# Side-chain requirements for a minibinder against a plasmid stabilization protein

A helical surface that mixes aliphatic side chains with acids, bases and amides poses a double problem: a binder must cover the nonpolar patches without depriving neighbouring polar groups of water or a partner. The site examined here, on a plasmid stabilization protein from Pseudomonadota, was of this kind.

Target sequence: MSRLELSLRARKDLQRLVDFLLPNDPEAAADTVNVIRQALTVLTHQPRIGRPAQGRLRELVIQRGNTGYVALYRVSIDLAEVEVLAIRHQRESGYHPGDL

Starting minibinder, 93 residues: NEVREEIKETADELEKELKKVGNKILLEALEEAREFAKKHPLEALAILYDLAISLAIFRLFGGSEGEIESQKTSLKIAKRARDLFKLYEEESQ

Modelled complex:
């Protein structure tokens, strides 16, 4: 079972996602963080379940109703460590601001 | 005055939650927020907001009590801090 770590950037991304939801829908904010956590804990058992991304990185697609998130992560060579590097909203209509 | 009292009440509630998980770094940041409240209430509220969100995330990932209700309590404190920030930001303009 792999050890799961969140980078500083990933922790700040979670705060940003909560900040986006909390003013208008506090229950959605709480549910979003919990859904993301539950999805990320899958990586402790199946570190390669995410799709390959740039380089040696992988992406885990996380769905919550009609809203999606993507976690960018890496896996250590011995599979003992998984580090989540960033978390973002899934792009809308085939466009993601960070890809530009 | 009223904003300082509301900040104190929010900080007291957050302190109770922080002590349940025993995170020294977040407790030290809470004391910073209390000091800012004396002259910089909006900054204090922003710090309380960030701490409450950090605590909610810590509880889900850091091996805290692990209950969903504890995480929701931390987010309610965050919302209170944000609502107070908006209220007093508007009044200061």
């Amino acid at each position: 079972m792999s050890r799961l770590e969140l980078s500083l950037r990933a922790r700040k991304d979670l705060q940003r996602l909560v900040d986006f939801l909390l003013p208008n829908d506090p229950e959605a904010a709480a549910d979003t963080v919990n859904v993301i956590r539950q999805a990320l804990t899958v990586l402790t058992h199946q570190p390669r379940i995410g799709r390959p991304a740039q380089g040696r990185l992988r992406e885990l697609v996380i769905q919550r109703g009609n809203t999606g998130y993507v976690a960018l992560y890496r896996v250590s060579i011995d599979l003992a460590e998984v580090e989540v590097l960033a978390i973002r909203h899934q792009r809308e209509s085939g466009y993601h601001p960070g890809d530009l | 005055n009223e904003v300082r009292e509301e900040i104190k009440e929010t900080a007291d509630e957050l302190e109770k939650e922080l002590k349940k998980v025993g995170n020294k770094i977040l407790l030290e940041a809470l004391e910073e927020a209390r000091e800012f409240a004396k002259k910089h209430p909006l900054e204090a509220l922003a710090i309380l907001y960030d701490l409450a969100i950090s605590l909610a995330i810590f509880r889900l990932f850091g091996g805290s009590e692990g209950e969903i209700e504890s995480q929701k309590t931390s987010l309610k404190i965050a919302k209170r801090a944000r609502d107070l920030f908006k209220l007093y930001e508007e009044e200061s303009q």

All structures and changes in binding came from computational assessment of modelled complexes, and none was measured. Each variant was made from the baseline, the best design up to that point. Residues belong to the binder unless identified as the target's.

## 1. I57K and F61V

The helix 3 edits I57K and F61V reduced predicted binding. They introduced a charge and removed an aromatic ring, but neither this variant nor the starting design could be placed reliably on the target, so contacts offered no explanation.

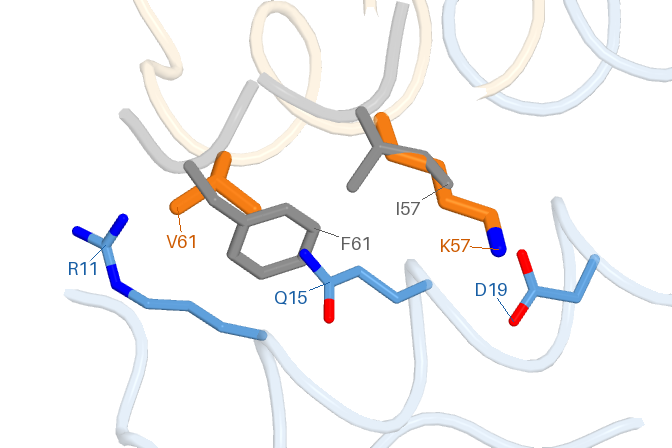
I57K and F61V near target R11, Q15 and D19, with the old binder laid onto the new pose (old side chains gray, new ones orange, target residues blue). The close-ups each come from a single predicted structure, whose polar contacts are dashed; the text follows the consensus of the predictions, so the two can differ.

## 2. I57Q and F61M

With I57Q and F61M, the design ranked worse. A neutral amide and a flexible thioether replaced the original hydrophobic pair. The binding mode remained uncertain, and the effects of the two edits could not be separated.

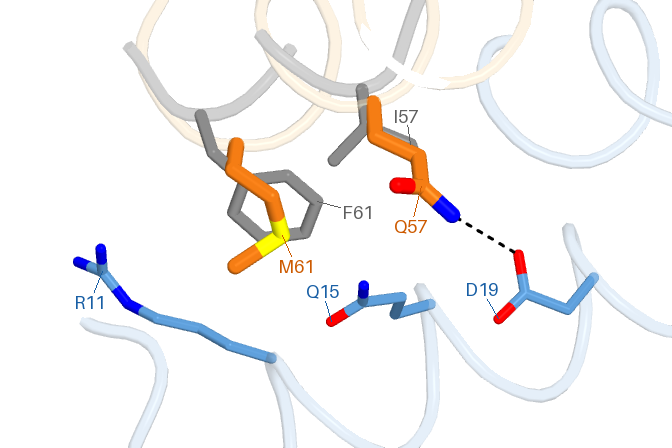
I57Q and F61M near target R11, Q15 and D19, with the old binder superimposed on the new pose.

## 3. Y49G and R82L

Combining Y49G in helix 3 with R82L in helix 4 gave a predicted loss. Glycine tends to destabilize helices and may have contributed, although there was no dependable model of the interface to consult.

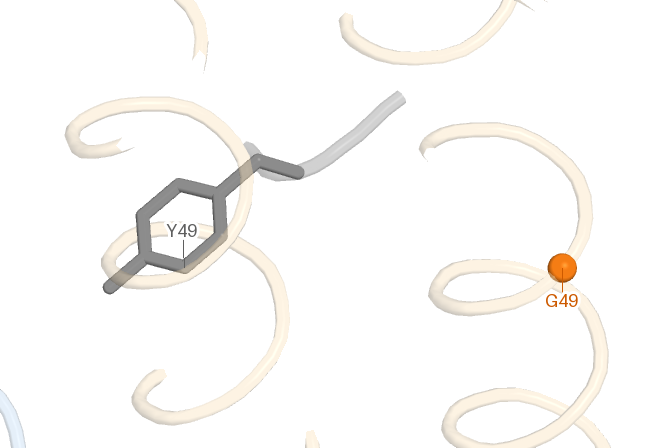
Y49G, with the old binder laid onto the new pose and no target residue near enough to draw.

## 4. F61I and A78N

F61I and A78N together were predicted to be harmful. The first removed a ring from helix 3, and the second put a polar amide on helix 4. Placement on the target was again unresolved, leaving the cause unknown and the starting design as the baseline.

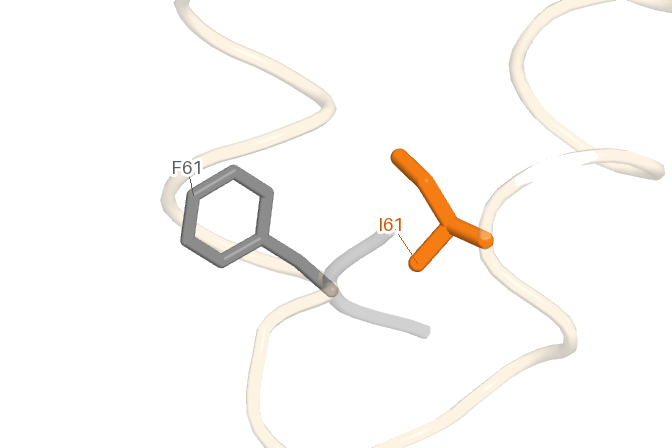
F61I, with the old binder superimposed on the new pose and no target residue within drawing range.

## 5. R82Y

R82Y, in helix 4, greatly improved predicted binding. The complex now adopted a well-defined pose in which Y82 rested against target P23. Aromatic rings pair favorably with proline, which may have provided an anchor that the flexible, charged arginine had not. This variant became the baseline.

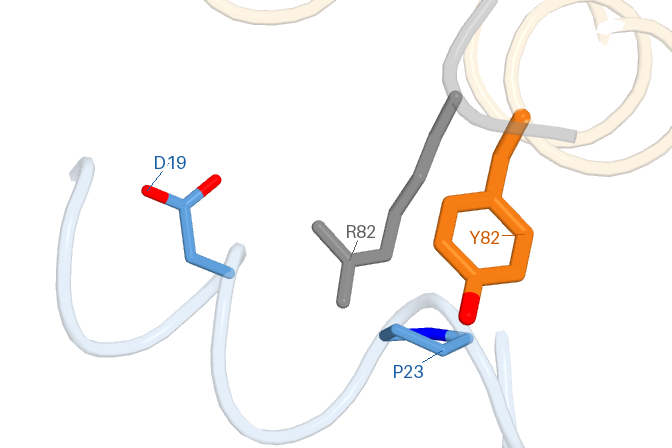
R82Y beside target D19 and P23.

## 6. N23D and S54I

The variant carrying N23D and S54I was predicted to bind more weakly and was discarded. Loop position 23 had no persistent target contact in either form, while position 54 in helix 3 only grazed target Q15. Elsewhere, F61 exchanged target L14 for target L4, and K79 left target P26, suggesting a shifted interface that could not be assigned to either edit.

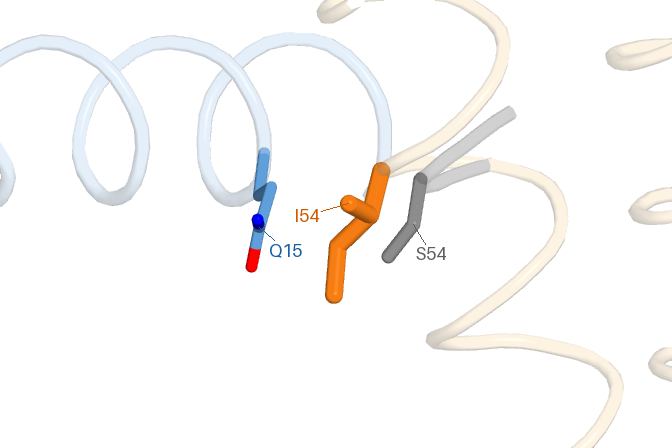
S54I beside target Q15.

## 7. G66P

The loop edit G66P produced a predicted gain and was carried forward. Whereas glycine had made no lasting contact, proline lay against target R37. Its ring supplied nonpolar surface and may also have stiffened the connection between helices 3 and 4.

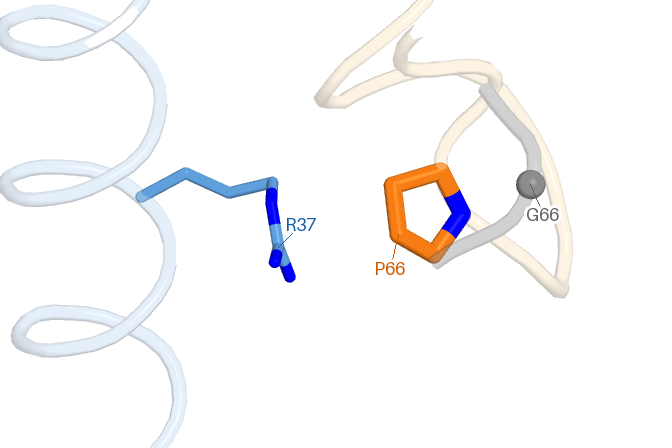
G66P beside target R37, with the old binder laid onto the new pose.

## 8. I68L and L75F

I68L and L75F, both in helix 4, sharply reduced predicted binding. Position 68 lost its contact with target N34. L75 had covered target A29 and A30, whereas F75 met target V18, A30 and V33. Q71 lost its packing and hydrogen bond with target A30, although D50 gained a hydrogen bond to target Q15. The larger ring may have displaced the helix, but the edits were confounded, and neither was kept.

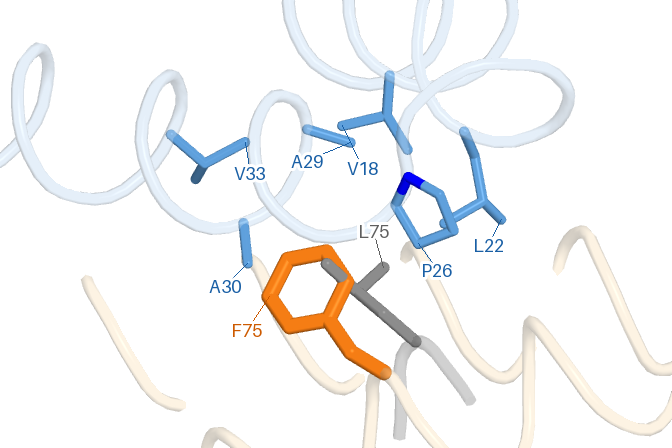
L75F among target V18, L22, P26, A29, A30 and V33.

## 9. Y49K and E65G

With Y49K and E65G, the design ranked better and became the baseline. Y49 had hydrogen-bonded to target D19 and leaned on both that residue and target L22. K49 formed a salt bridge with the aspartate while still touching the leucine, a fitting arrangement for a hydrocarbon chain tipped with positive charge. Loop position 65 had no stable contact before or after.

Elsewhere, A78 reached target L22 and I68 loosened from target N34. D50 gained a backbone hydrogen bond to target Q15 but approached the like charge of target D19.

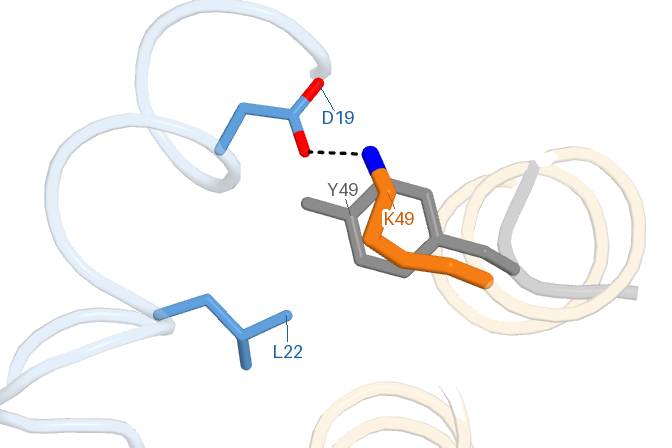
Y49K beside target D19 and L22.

## 10. L75F

L75F alone caused a large predicted loss. The ring again engaged target V18, A30 and V33 and gave up target A29. Q71 lost its hydrogen bond to the backbone of target A30, L60 left target N34, and P66 left target R37. Phenylalanine was probably too bulky here, prying apart other portions of the interface. Leucine was retained.

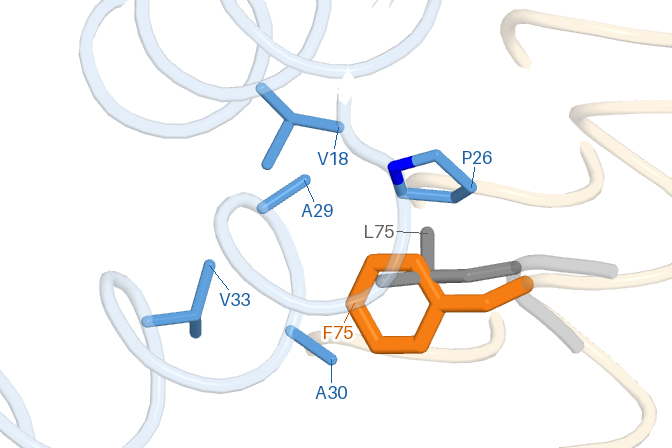
L75F among target V18, P26, A29, A30 and V33.

## 11. S54I and I68L

The pairing of S54I with I68L ranked far worse. In this baseline S54 hydrogen-bonded to target Q15, which isoleucine could only brush. D50 also lost its backbone hydrogen bond to that glutamine, and F61 parted from target L40. Position 68 remained marginal, so a branched hydrocarbon in a polar setting at position 54 seemed the likelier cause.

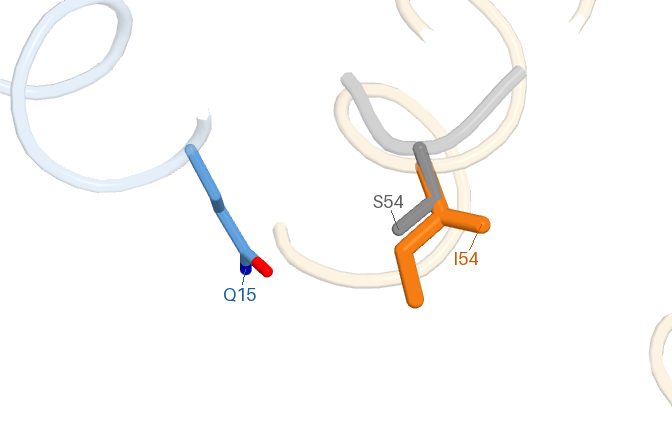
S54I next to target Q15.

## 12. I68L

I68L by itself left predicted binding essentially unchanged and was not adopted. Isoleucine had skimmed target N34 and R37; leucine settled against the asparagine, while I57 lost contact with target Q15. This tolerance pointed to S54I as the main liability in variant 11.

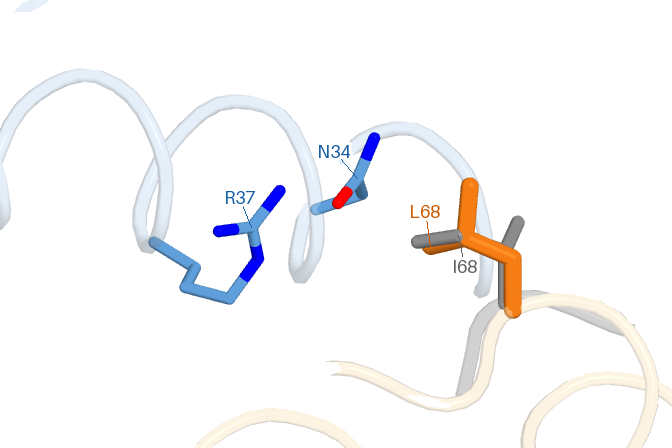
I68L beside target N34 and R37.

## 13. Q71D

Q71D, in helix 4, was predicted to be harmful. Glutamine had touched target A30 and hydrogen-bonded to its backbone, whereas aspartate held no steady contact. L60 and P66 also withdrew from target N34 and R37, respectively. A carboxylate may have been poorly accommodated beside a target helix bearing the acidic E27 and D31.

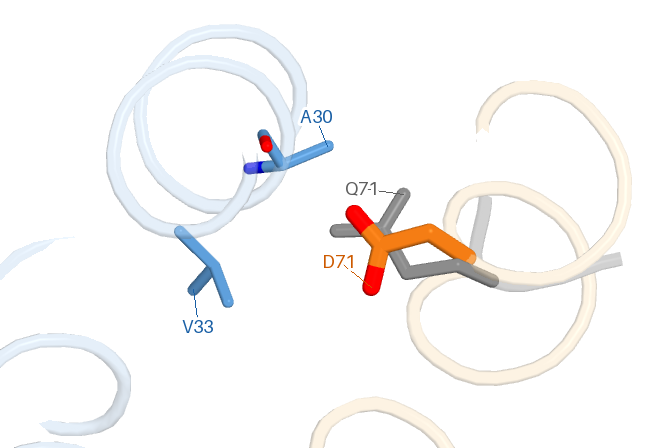
Q71D near target A30 and V33.

## 14. K49Y

The reversion K49Y reduced predicted binding. The salt bridge to target D19 gave way to a hydrogen bond, and A78 lost target L22. Because G65 remained, this comparison isolated a benefit of lysine, plausibly from charge pairing, and K49 stayed in the baseline.

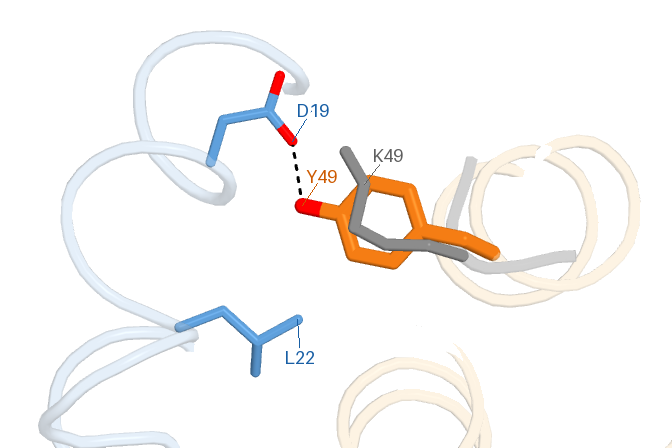
K49Y beside target D19 and L22.

## 15. D50Y

With D50Y in helix 3, the binder was predicted to bind far more weakly. The edit removed the like charge near target D19, but the backbone hydrogen bond to target Q15 disappeared and L75 lost target A29. Since tyrosine has the same backbone groups, its bulk probably disturbed the seating of the helix. Aspartate was kept.

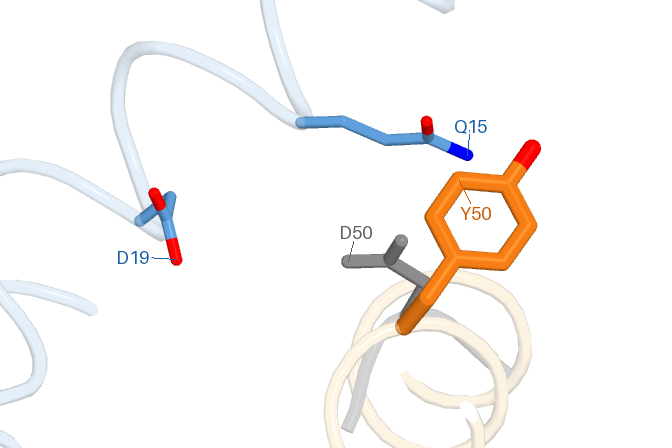
D50Y near target Q15 and D19.

## 16. L18I and Q71A

L18I and Q71A together improved predicted binding, and both were retained. Position 18, in helix 1, made no sustained target contact in either form. A71 gave up the hydrogen bond to target A30 and scarcely reached that residue, and L60 lost target R37. However, I68 now packed against target A30 and N34, and K72 against target E27.

A small, helix-favoring residue may have let helix 4 settle better, although L18I could also have contributed. The hydrogen bond was evidently dispensable here, suggesting that its loss alone had not explained Q71D.

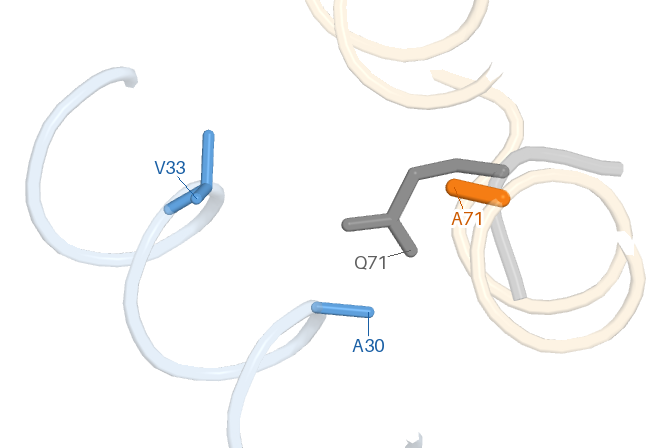
Q71A near target A30 and V33.

## The final design and the requirements of the site

Variant 16 was the best overall and ranked far better than the start. It carried L18I, Y49K, E65G, G66P, Q71A and R82Y.

Final sequence: NEVREEIKETADELEKEIKKVGNKILLEALEEAREFAKKHPLEALAILKDLAISLAIFRLFGGSGPEIESAKTSLKIAKRAYDLFKLYEEESQ

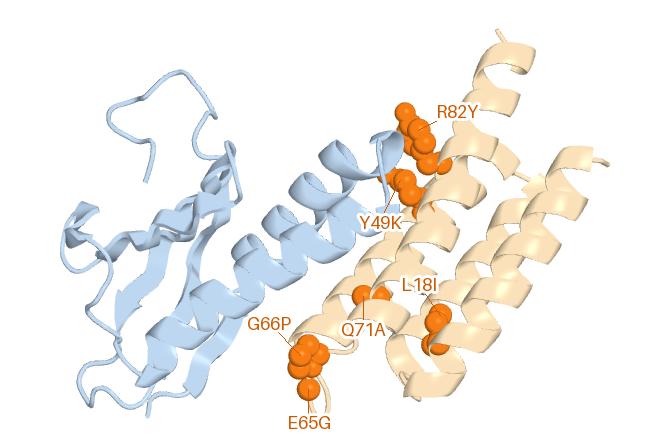
The final complex, with the target pale blue, the binder pale orange and side chains that differ from the start as orange spheres.

Helices 3 and 4 carried the modelled interface. In helix 3, I53 covered target Q15 and V18, I57 met target L14, L60 met target V33 and N34, and F61 sat among target L6, L14, R37 and L40. In helix 4, L75 lay against target V18, P26, A29 and A30, while A78 and K79 covered target L22. K72 and K76 formed salt bridges with target D31 and E27, respectively, though neither lysine was varied.

Around this hydrophobic core, the predictions favored an aromatic ring at position 82 against target P23, lysine at 49 opposite target D19, and proline at 66 against target R37. They also favored compact polar residues at 50 and 54 near target Q15, leucine at 75 and, alongside L18I, alanine at 71; position 68 accepted either isoleucine or leucine. They disfavored aromatic bulk at 50 or 75, aspartate at 71 and probably isoleucine at 54. Every replacement of I57 or F61 also ranked worse, although these were tried only in paired edits and without a reliable pose.